Designing a nanobody against a Methanogenium dihydroneopterin aldolase family protein

The site on this Methanogenium dihydroneopterin aldolase family protein poses an awkward chemical problem. Its strands are studded with acids and small polar side chains, and the neighboring helix offers only modest hydrophobic patches. A binder must bury enough surface to hold on, while compensating the polar groups it strips of water. All structures and binding effects described here come from computation, not experiment.

Target sequence: MTRDDVQAAFEAGIKLGALYHQWVGTPISPDTAKSVETAIANAVALQPCVDSVSVTINTNMMEINSFGYSELAGKMLEVEIQTTVEDITCTASLKFDGEYPLMEIIDIDDRTGHPGN

Starting nanobody: QVQLQESGGGLEQAGDSLRLSCAASGLDSVNAKIGWFRQAPGKEREFVAYIIIANGRTYYTNSVKGRFTISRDNAKNTVYLQMNSLKPEDTAVYYCARRDSFGRPYDLEAYDYWGQGTQVTVSS

A model of the two together, with the target as the first chain:
Amino acid sequence: MTRDDVQAAFEAGIKLGALYHQWVGTPISPDTAKSVETAIANAVALQPCVDSVSVTINTNMMEINSFGYSELAGKMLEVEIQTTVEDITCTASLKFDGEYPLMEIIDIDDRTGHPGN
Amino acid sequence: QVQLQESGGGLEQAGDSLRLSCAASGLDSVNAKIGWFRQAPGKEREFVAYIIIANGRTYYTNSVKGRFTISRDNAKNTVYLQMNSLKPEDTAVYYCARRDSFGRPYDLEAYDYWGQGTQVTVSS
């Protein structure tokens, strides 16, 4: 791995960690989930190195309280992010694996297929 | 519905400047990106530059860094490619293209929508 590989992965990880802790606990319902997905994606897309982000909130995991809403939990979040540092692109995800809302590196593309000069 | 139309091509002398425009619609996706590609006679289509619509970040192929600038005007739904210090090697049909997908800037298969192209010719 090069220094740019490490930096791209670091940027992806810190963005996933930040969004998790910024948004978990937010009041949410099946009707508002789409608006929250959009808000998270827009906030992440502003940040350095971010090329792409996809946010899906699994409404099937919501437990609606007596007031008609839920609180966003980490297990509900499915996020994919792509960061680029120089010519290195890292894809990472946040997804519930059945036990834990796991953040992991999916792929680091090392310049294979990069156009020459 | 996404529609792309290039304009601004023409005949220039080496050292001159030219600005291409890409009129685009449907750029409200957070992941929307507009790229410029070019294809010289007898060659494969190659990546030139792209811009992320939501935040204005840009990427360039090495041969155009410092000479070309990609920019956007979101109010006009238009992306520009400012081409300075033109060289005969820049002669090509220039295409704008749109993607919303993940992937590297230069992955042709990631671009779902393409314009018709505009010819740029640079004489020595």

Residues are numbered sequentially along each chain, with no antibody numbering scheme. Each round makes one edit to the current lead, initially the starting nanobody, and is judged against it.

1. The first edit is K33R, in CDR1. The lysine lies against target D51 and hydrogen bonds to its backbone and to target S52. Predicted binding is far weaker, and the edit is dropped. The variant has no reliable modelled pose. Arginine keeps the positive charge, so the likely difficulty is fitting its broad guanidinium group into this space.

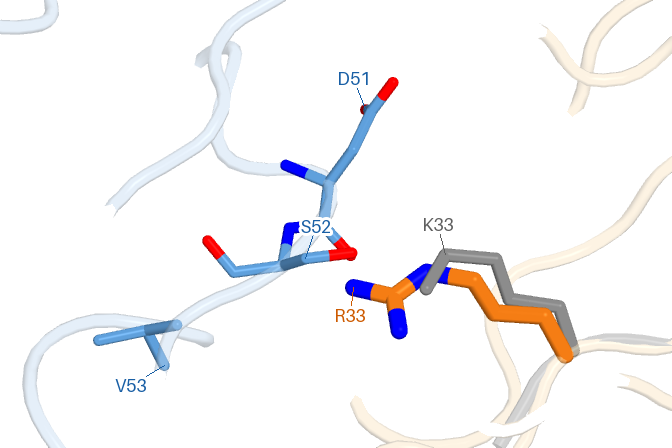
K33R overlaid on the earlier design's pose near target D51, S52 and V53, with the old side chain gray, the new one orange and target residues blue. Dashes in these pictures mark polar contacts in a single prediction; only those that persist from model to model count as bonds in the text.

2. K33L replaces the same lysine, with its contacts to target D51 and S52, by a hydrophobic residue. This variant is expected to be a much weaker binder and is set aside. Again no convincing complex emerges. Leucine may simply put too much branched, nonpolar bulk beside a polar stretch of strand.

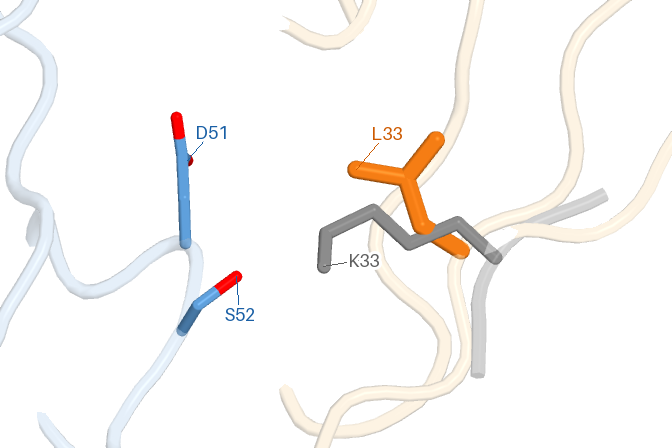
K33L beside target D51 and S52.

3. In CDR2, R57Y changes an arginine that only grazes target C49 and V50. The edit is predicted to impair binding severely, so the current lead stands. There is no trustworthy pose to inspect, but a rigid ring may be unable to turn away from the target loop as a flexible arginine can.

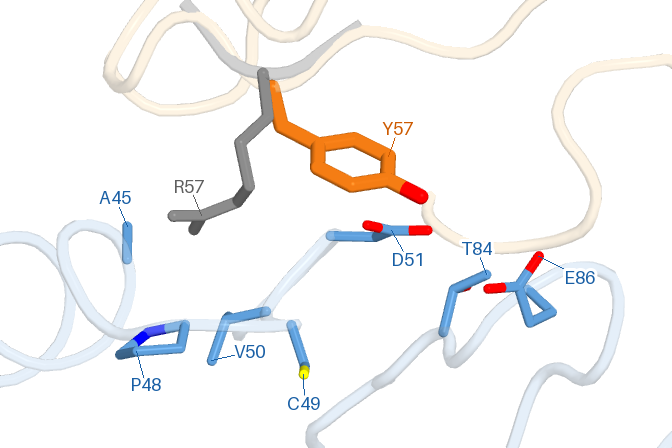
R57Y overlaid on the earlier design's pose, with target residues including P48, C49, V50 and D51.

4. F102L alters the CDR3 residue that rests across two target strands, touching S52, V53 and S54 on one and E80, I81 and Q82 on the other. Predicted affinity is far lower, and phenylalanine stays. The variant's placement is uncertain. Leucine is still hydrophobic, which suggests that this patch needs the breadth of a flat ring.

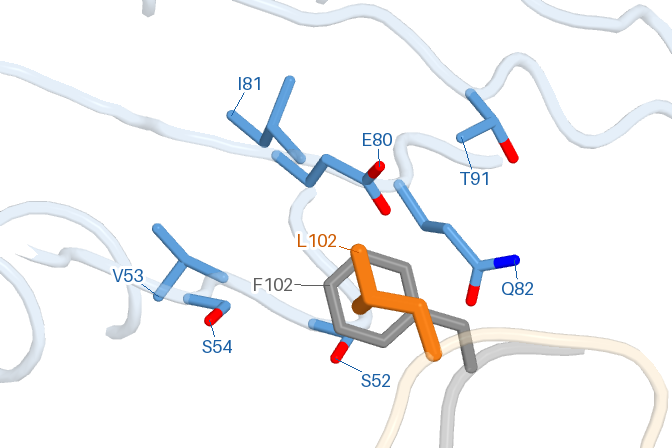
F102L with the target strands S52–S54 and E80–Q82, and T91.

5. Next door, S101F puts a ring in place of a serine that just brushes target S52. This is predicted to diminish binding and is not kept. The model no longer settles on a pose. Perhaps the large side chain disturbs the CDR3 loop that presents F102.

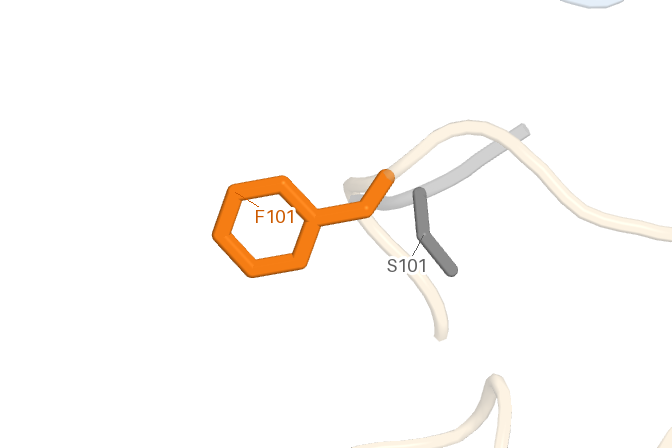
S101F, with no target residue near enough to draw.

6. F102I tries a beta-branched side chain where the phenylalanine covers target S52–S54 and E80–Q82. Predicted binding is much weaker, leaving the current lead in place. No dependable pose is found. Like leucine, isoleucine probably cannot cover both strands as the ring does.

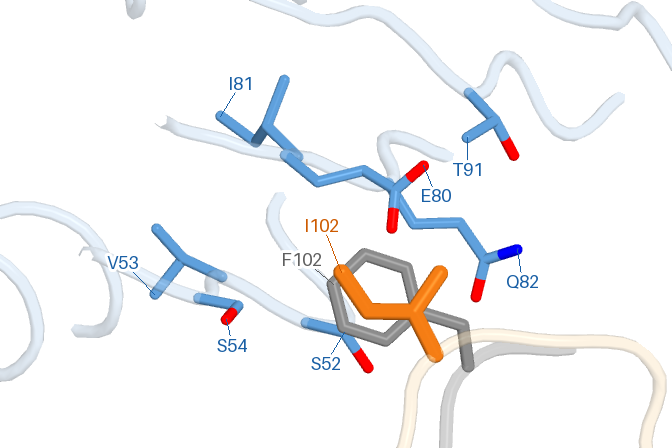
F102I with target S52–S54, E80–Q82 and T91.

7. Y106F removes the hydroxyl from a CDR3 tyrosine that leans on target H114 and hydrogen bonds to its backbone. Predicted affinity is essentially unchanged, and the tyrosine is retained. Phenylalanine keeps the packing against H114 without the hydrogen bond. That bond apparently adds little here, perhaps because water serves the backbone equally well.

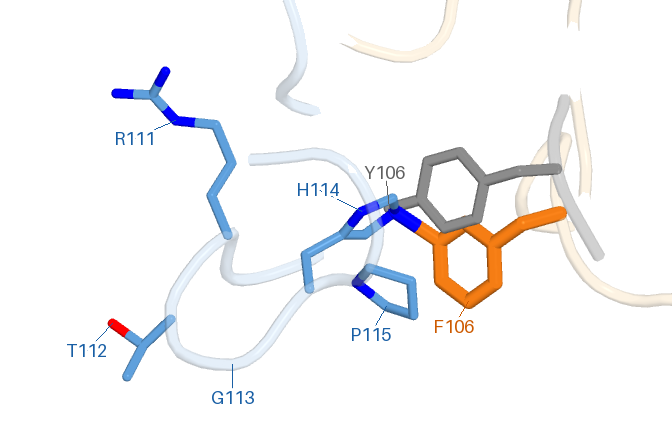
Y106F alongside target R111 to P115, including H114.

8. S101D introduces an acid at the serine that skims target S52. The variant is expected to bind about as well as the current lead and is not adopted. Aspartate makes the same marginal contact. Together with round 5, this suggests a peripheral position that tolerates a small polar group more readily than a large ring.

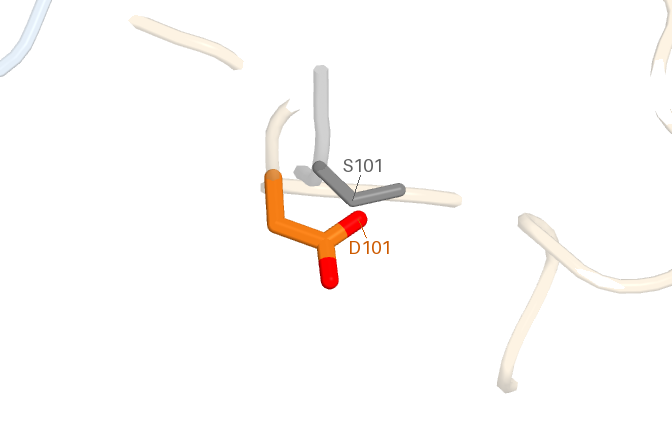
S101D, with no target residue within drawing range.

9. Back in CDR1, N31Y replaces an asparagine that sits against target S52 and hydrogen bonds to the backbone of V53. The edit is predicted to diminish binding sharply and is discarded. The complex cannot be placed with confidence. A short amide suits an exposed strand backbone, and tyrosine probably overshoots that partner while crowding its neighbors.

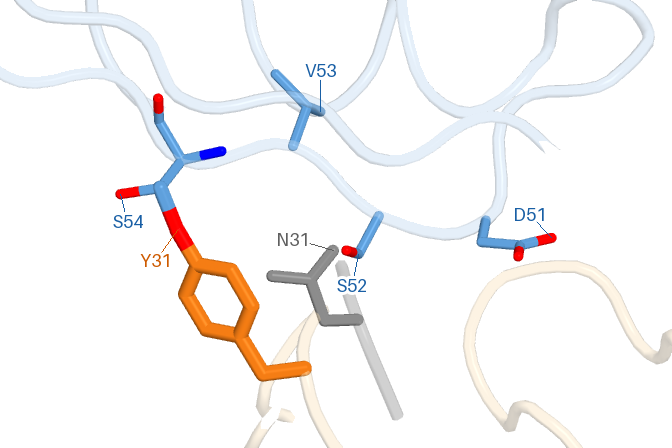
N31Y next to target D51 through S54.

10. F102N offers a small amide in place of the ring spanning target S52–S54 and E80–Q82. This is expected to be a far weaker binder, so the current lead is unchanged. No credible pose results. Although many of the surrounding target side chains are polar, a polar replacement apparently cannot make up for the lost ring surface.

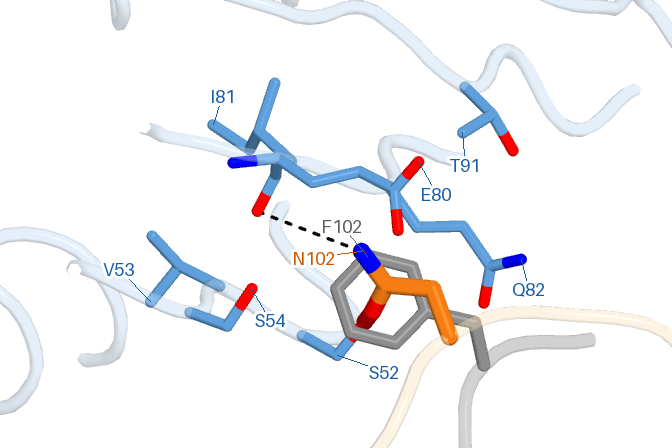
F102N with target S52–S54, E80–Q82 and T91.

11. R57N shortens the CDR2 arginine that lightly touches target C49 and V50. Predicted binding is stronger, and this variant becomes the current lead. The asparagine itself makes only glancing contact with target Q47 through V50, but binder N55 now packs against target L46 and hydrogen bonds to the backbone of Q47. A smaller residue plausibly lets CDR2 settle closer, which would also fit the result with tyrosine.

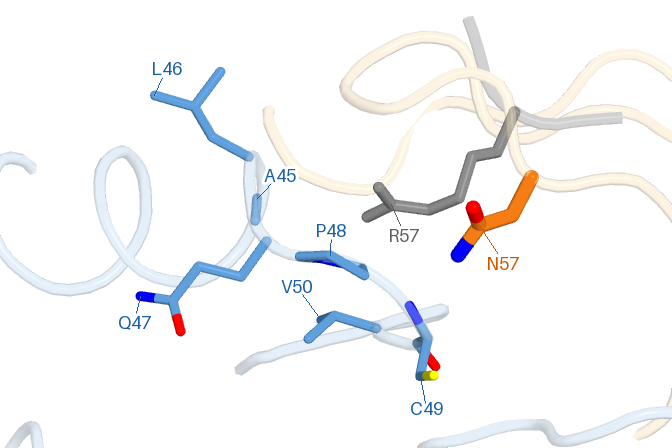
R57N along target A45 through V50.

12. A110T changes a CDR3 alanine that has no persistent contact with the target. The edit is predicted to improve binding and is carried forward with R57N. Threonine makes no stable contact either, yet the interface shifts. Binder K33 trades its packing on target D51 for a salt bridge, binder N57 hydrogen bonds to the backbone of target C49, and binder Y59 meets target E86. Binder N55 loses a hydrogen bond to the backbone of target A45. The effect is presumably indirect, and the contacts do not reveal its cause.

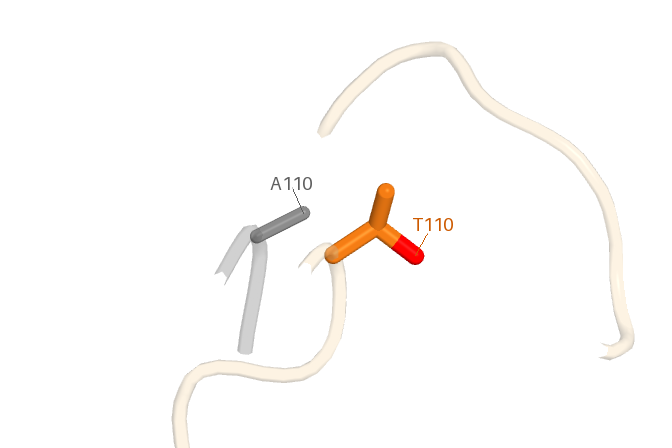
A110T, with no target residue close enough to show.

13. F102I is now tested in the current lead, where the phenylalanine still lies over target S52–S54 and E80–Q82. Predicted affinity is again far lower, and the edit is rejected. The pose is once more unresolved, so the two accepted edits seem not to have relieved the dependence on this ring.

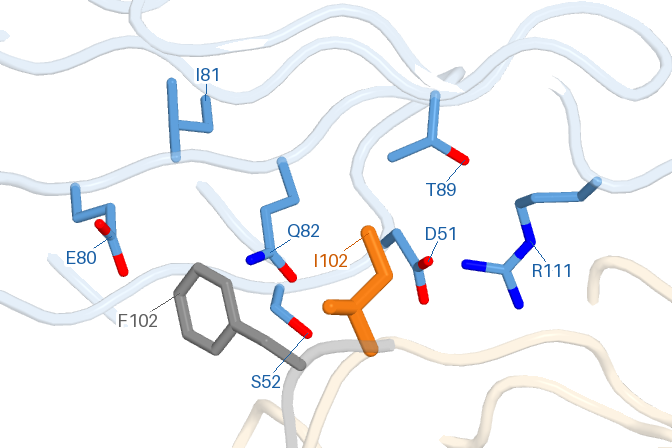
F102I with target residues including S52, E80, I81 and Q82.

14. In CDR2, I52R places a positive charge where the binder's isoleucine packs against target D51. It is predicted to impair binding, and isoleucine remains. The arginine touches target A45, V50 and D51 and hydrogen bonds to all three backbones, but forms no salt bridge. Binder K33 regains its packing on D51. However, binder N57, Y59 and K65 lose contacts with the target's C49 backbone, D87 and E86, respectively. Those losses, plus the cost of burying a charge, may outweigh the new bonds.

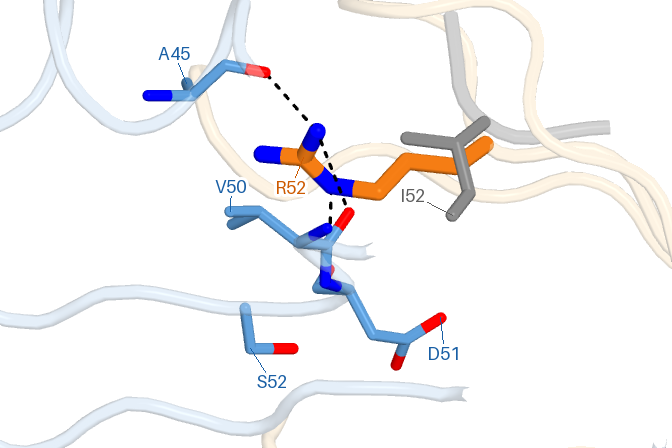
I52R with target A45, V50, D51 and S52.

15. K33A cuts back the CDR1 lysine, which now forms a salt bridge with target D51 and hydrogen bonds to its backbone and to target S52. The edit is predicted to boost binding greatly, and the variant becomes the current lead. Alanine has no lasting target contact. Instead, binder Y50 packs on target D51 and hydrogen bonds to target R111, while the binder's framework E46 reaches target G116. Binder N57 loses its bond to the C49 backbone, and binder Y59 and K65 let go of target E86. Given the arginine and leucine results, the likeliest reading is that this position is short of room, and clearing it lets other residues engage.

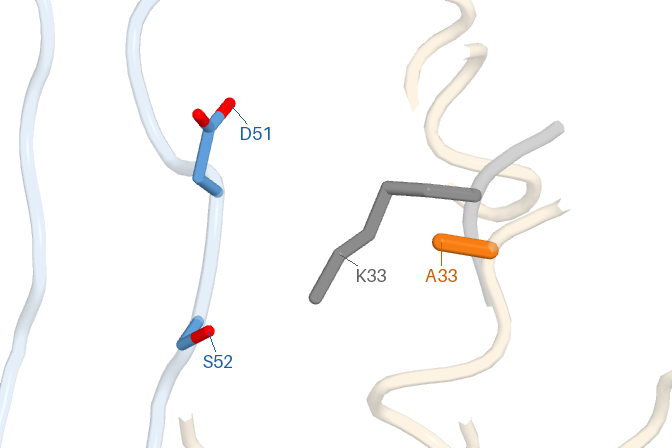
K33A near target D51 and S52.

The best design overall carries K33A, R57N and A110T. Its modelled interface is confident, and it is expected to be a much stronger binder than the starting nanobody.

Final nanobody: QVQLQESGGGLEQAGDSLRLSCAASGLDSVNAAIGWFRQAPGKEREFVAYIIIANGNTYYTNSVKGRFTISRDNAKNTVYLQMNSLKPEDTAVYYCARRDSFGRPYDLETYDYWGQGTQVTVSS

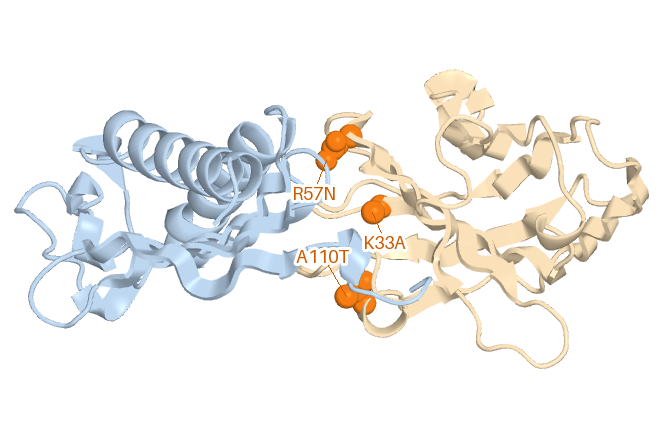
The whole final complex, with the target pale blue, the binder pale orange and side chains that differ from the start as orange spheres.

What the predictions favor on this target is a close fit around the strand from D51 to S54. Binder position 102 needs a broad ring like phenylalanine to bridge that strand and E80–Q82, and position 31 suits a short amide that can reach the target's V53 backbone. Target D51 is best served by a collar of residues: in the final model, binder Y50, N57 and R99 hydrogen bond to it, while binder I52 and P105 pack against it. Toward the edges, binder N55 bonds to target backbone at A45, Q47 and V50, and binder K65 pairs with target D87 and R104 with target D107 and D109, though these positions were never varied. At binder position 106, either tyrosine or phenylalanine served when tested.

The predictions also favor small side chains at binder positions 33 and 57, and threonine at 110. They argue against added bulk at 31, 57 and 101, against arginine or leucine at 33, and against leucine, isoleucine or asparagine at 102. Above all, they caution against crowding target D51 with long basic side chains at 33 or 52 merely because it is acidic.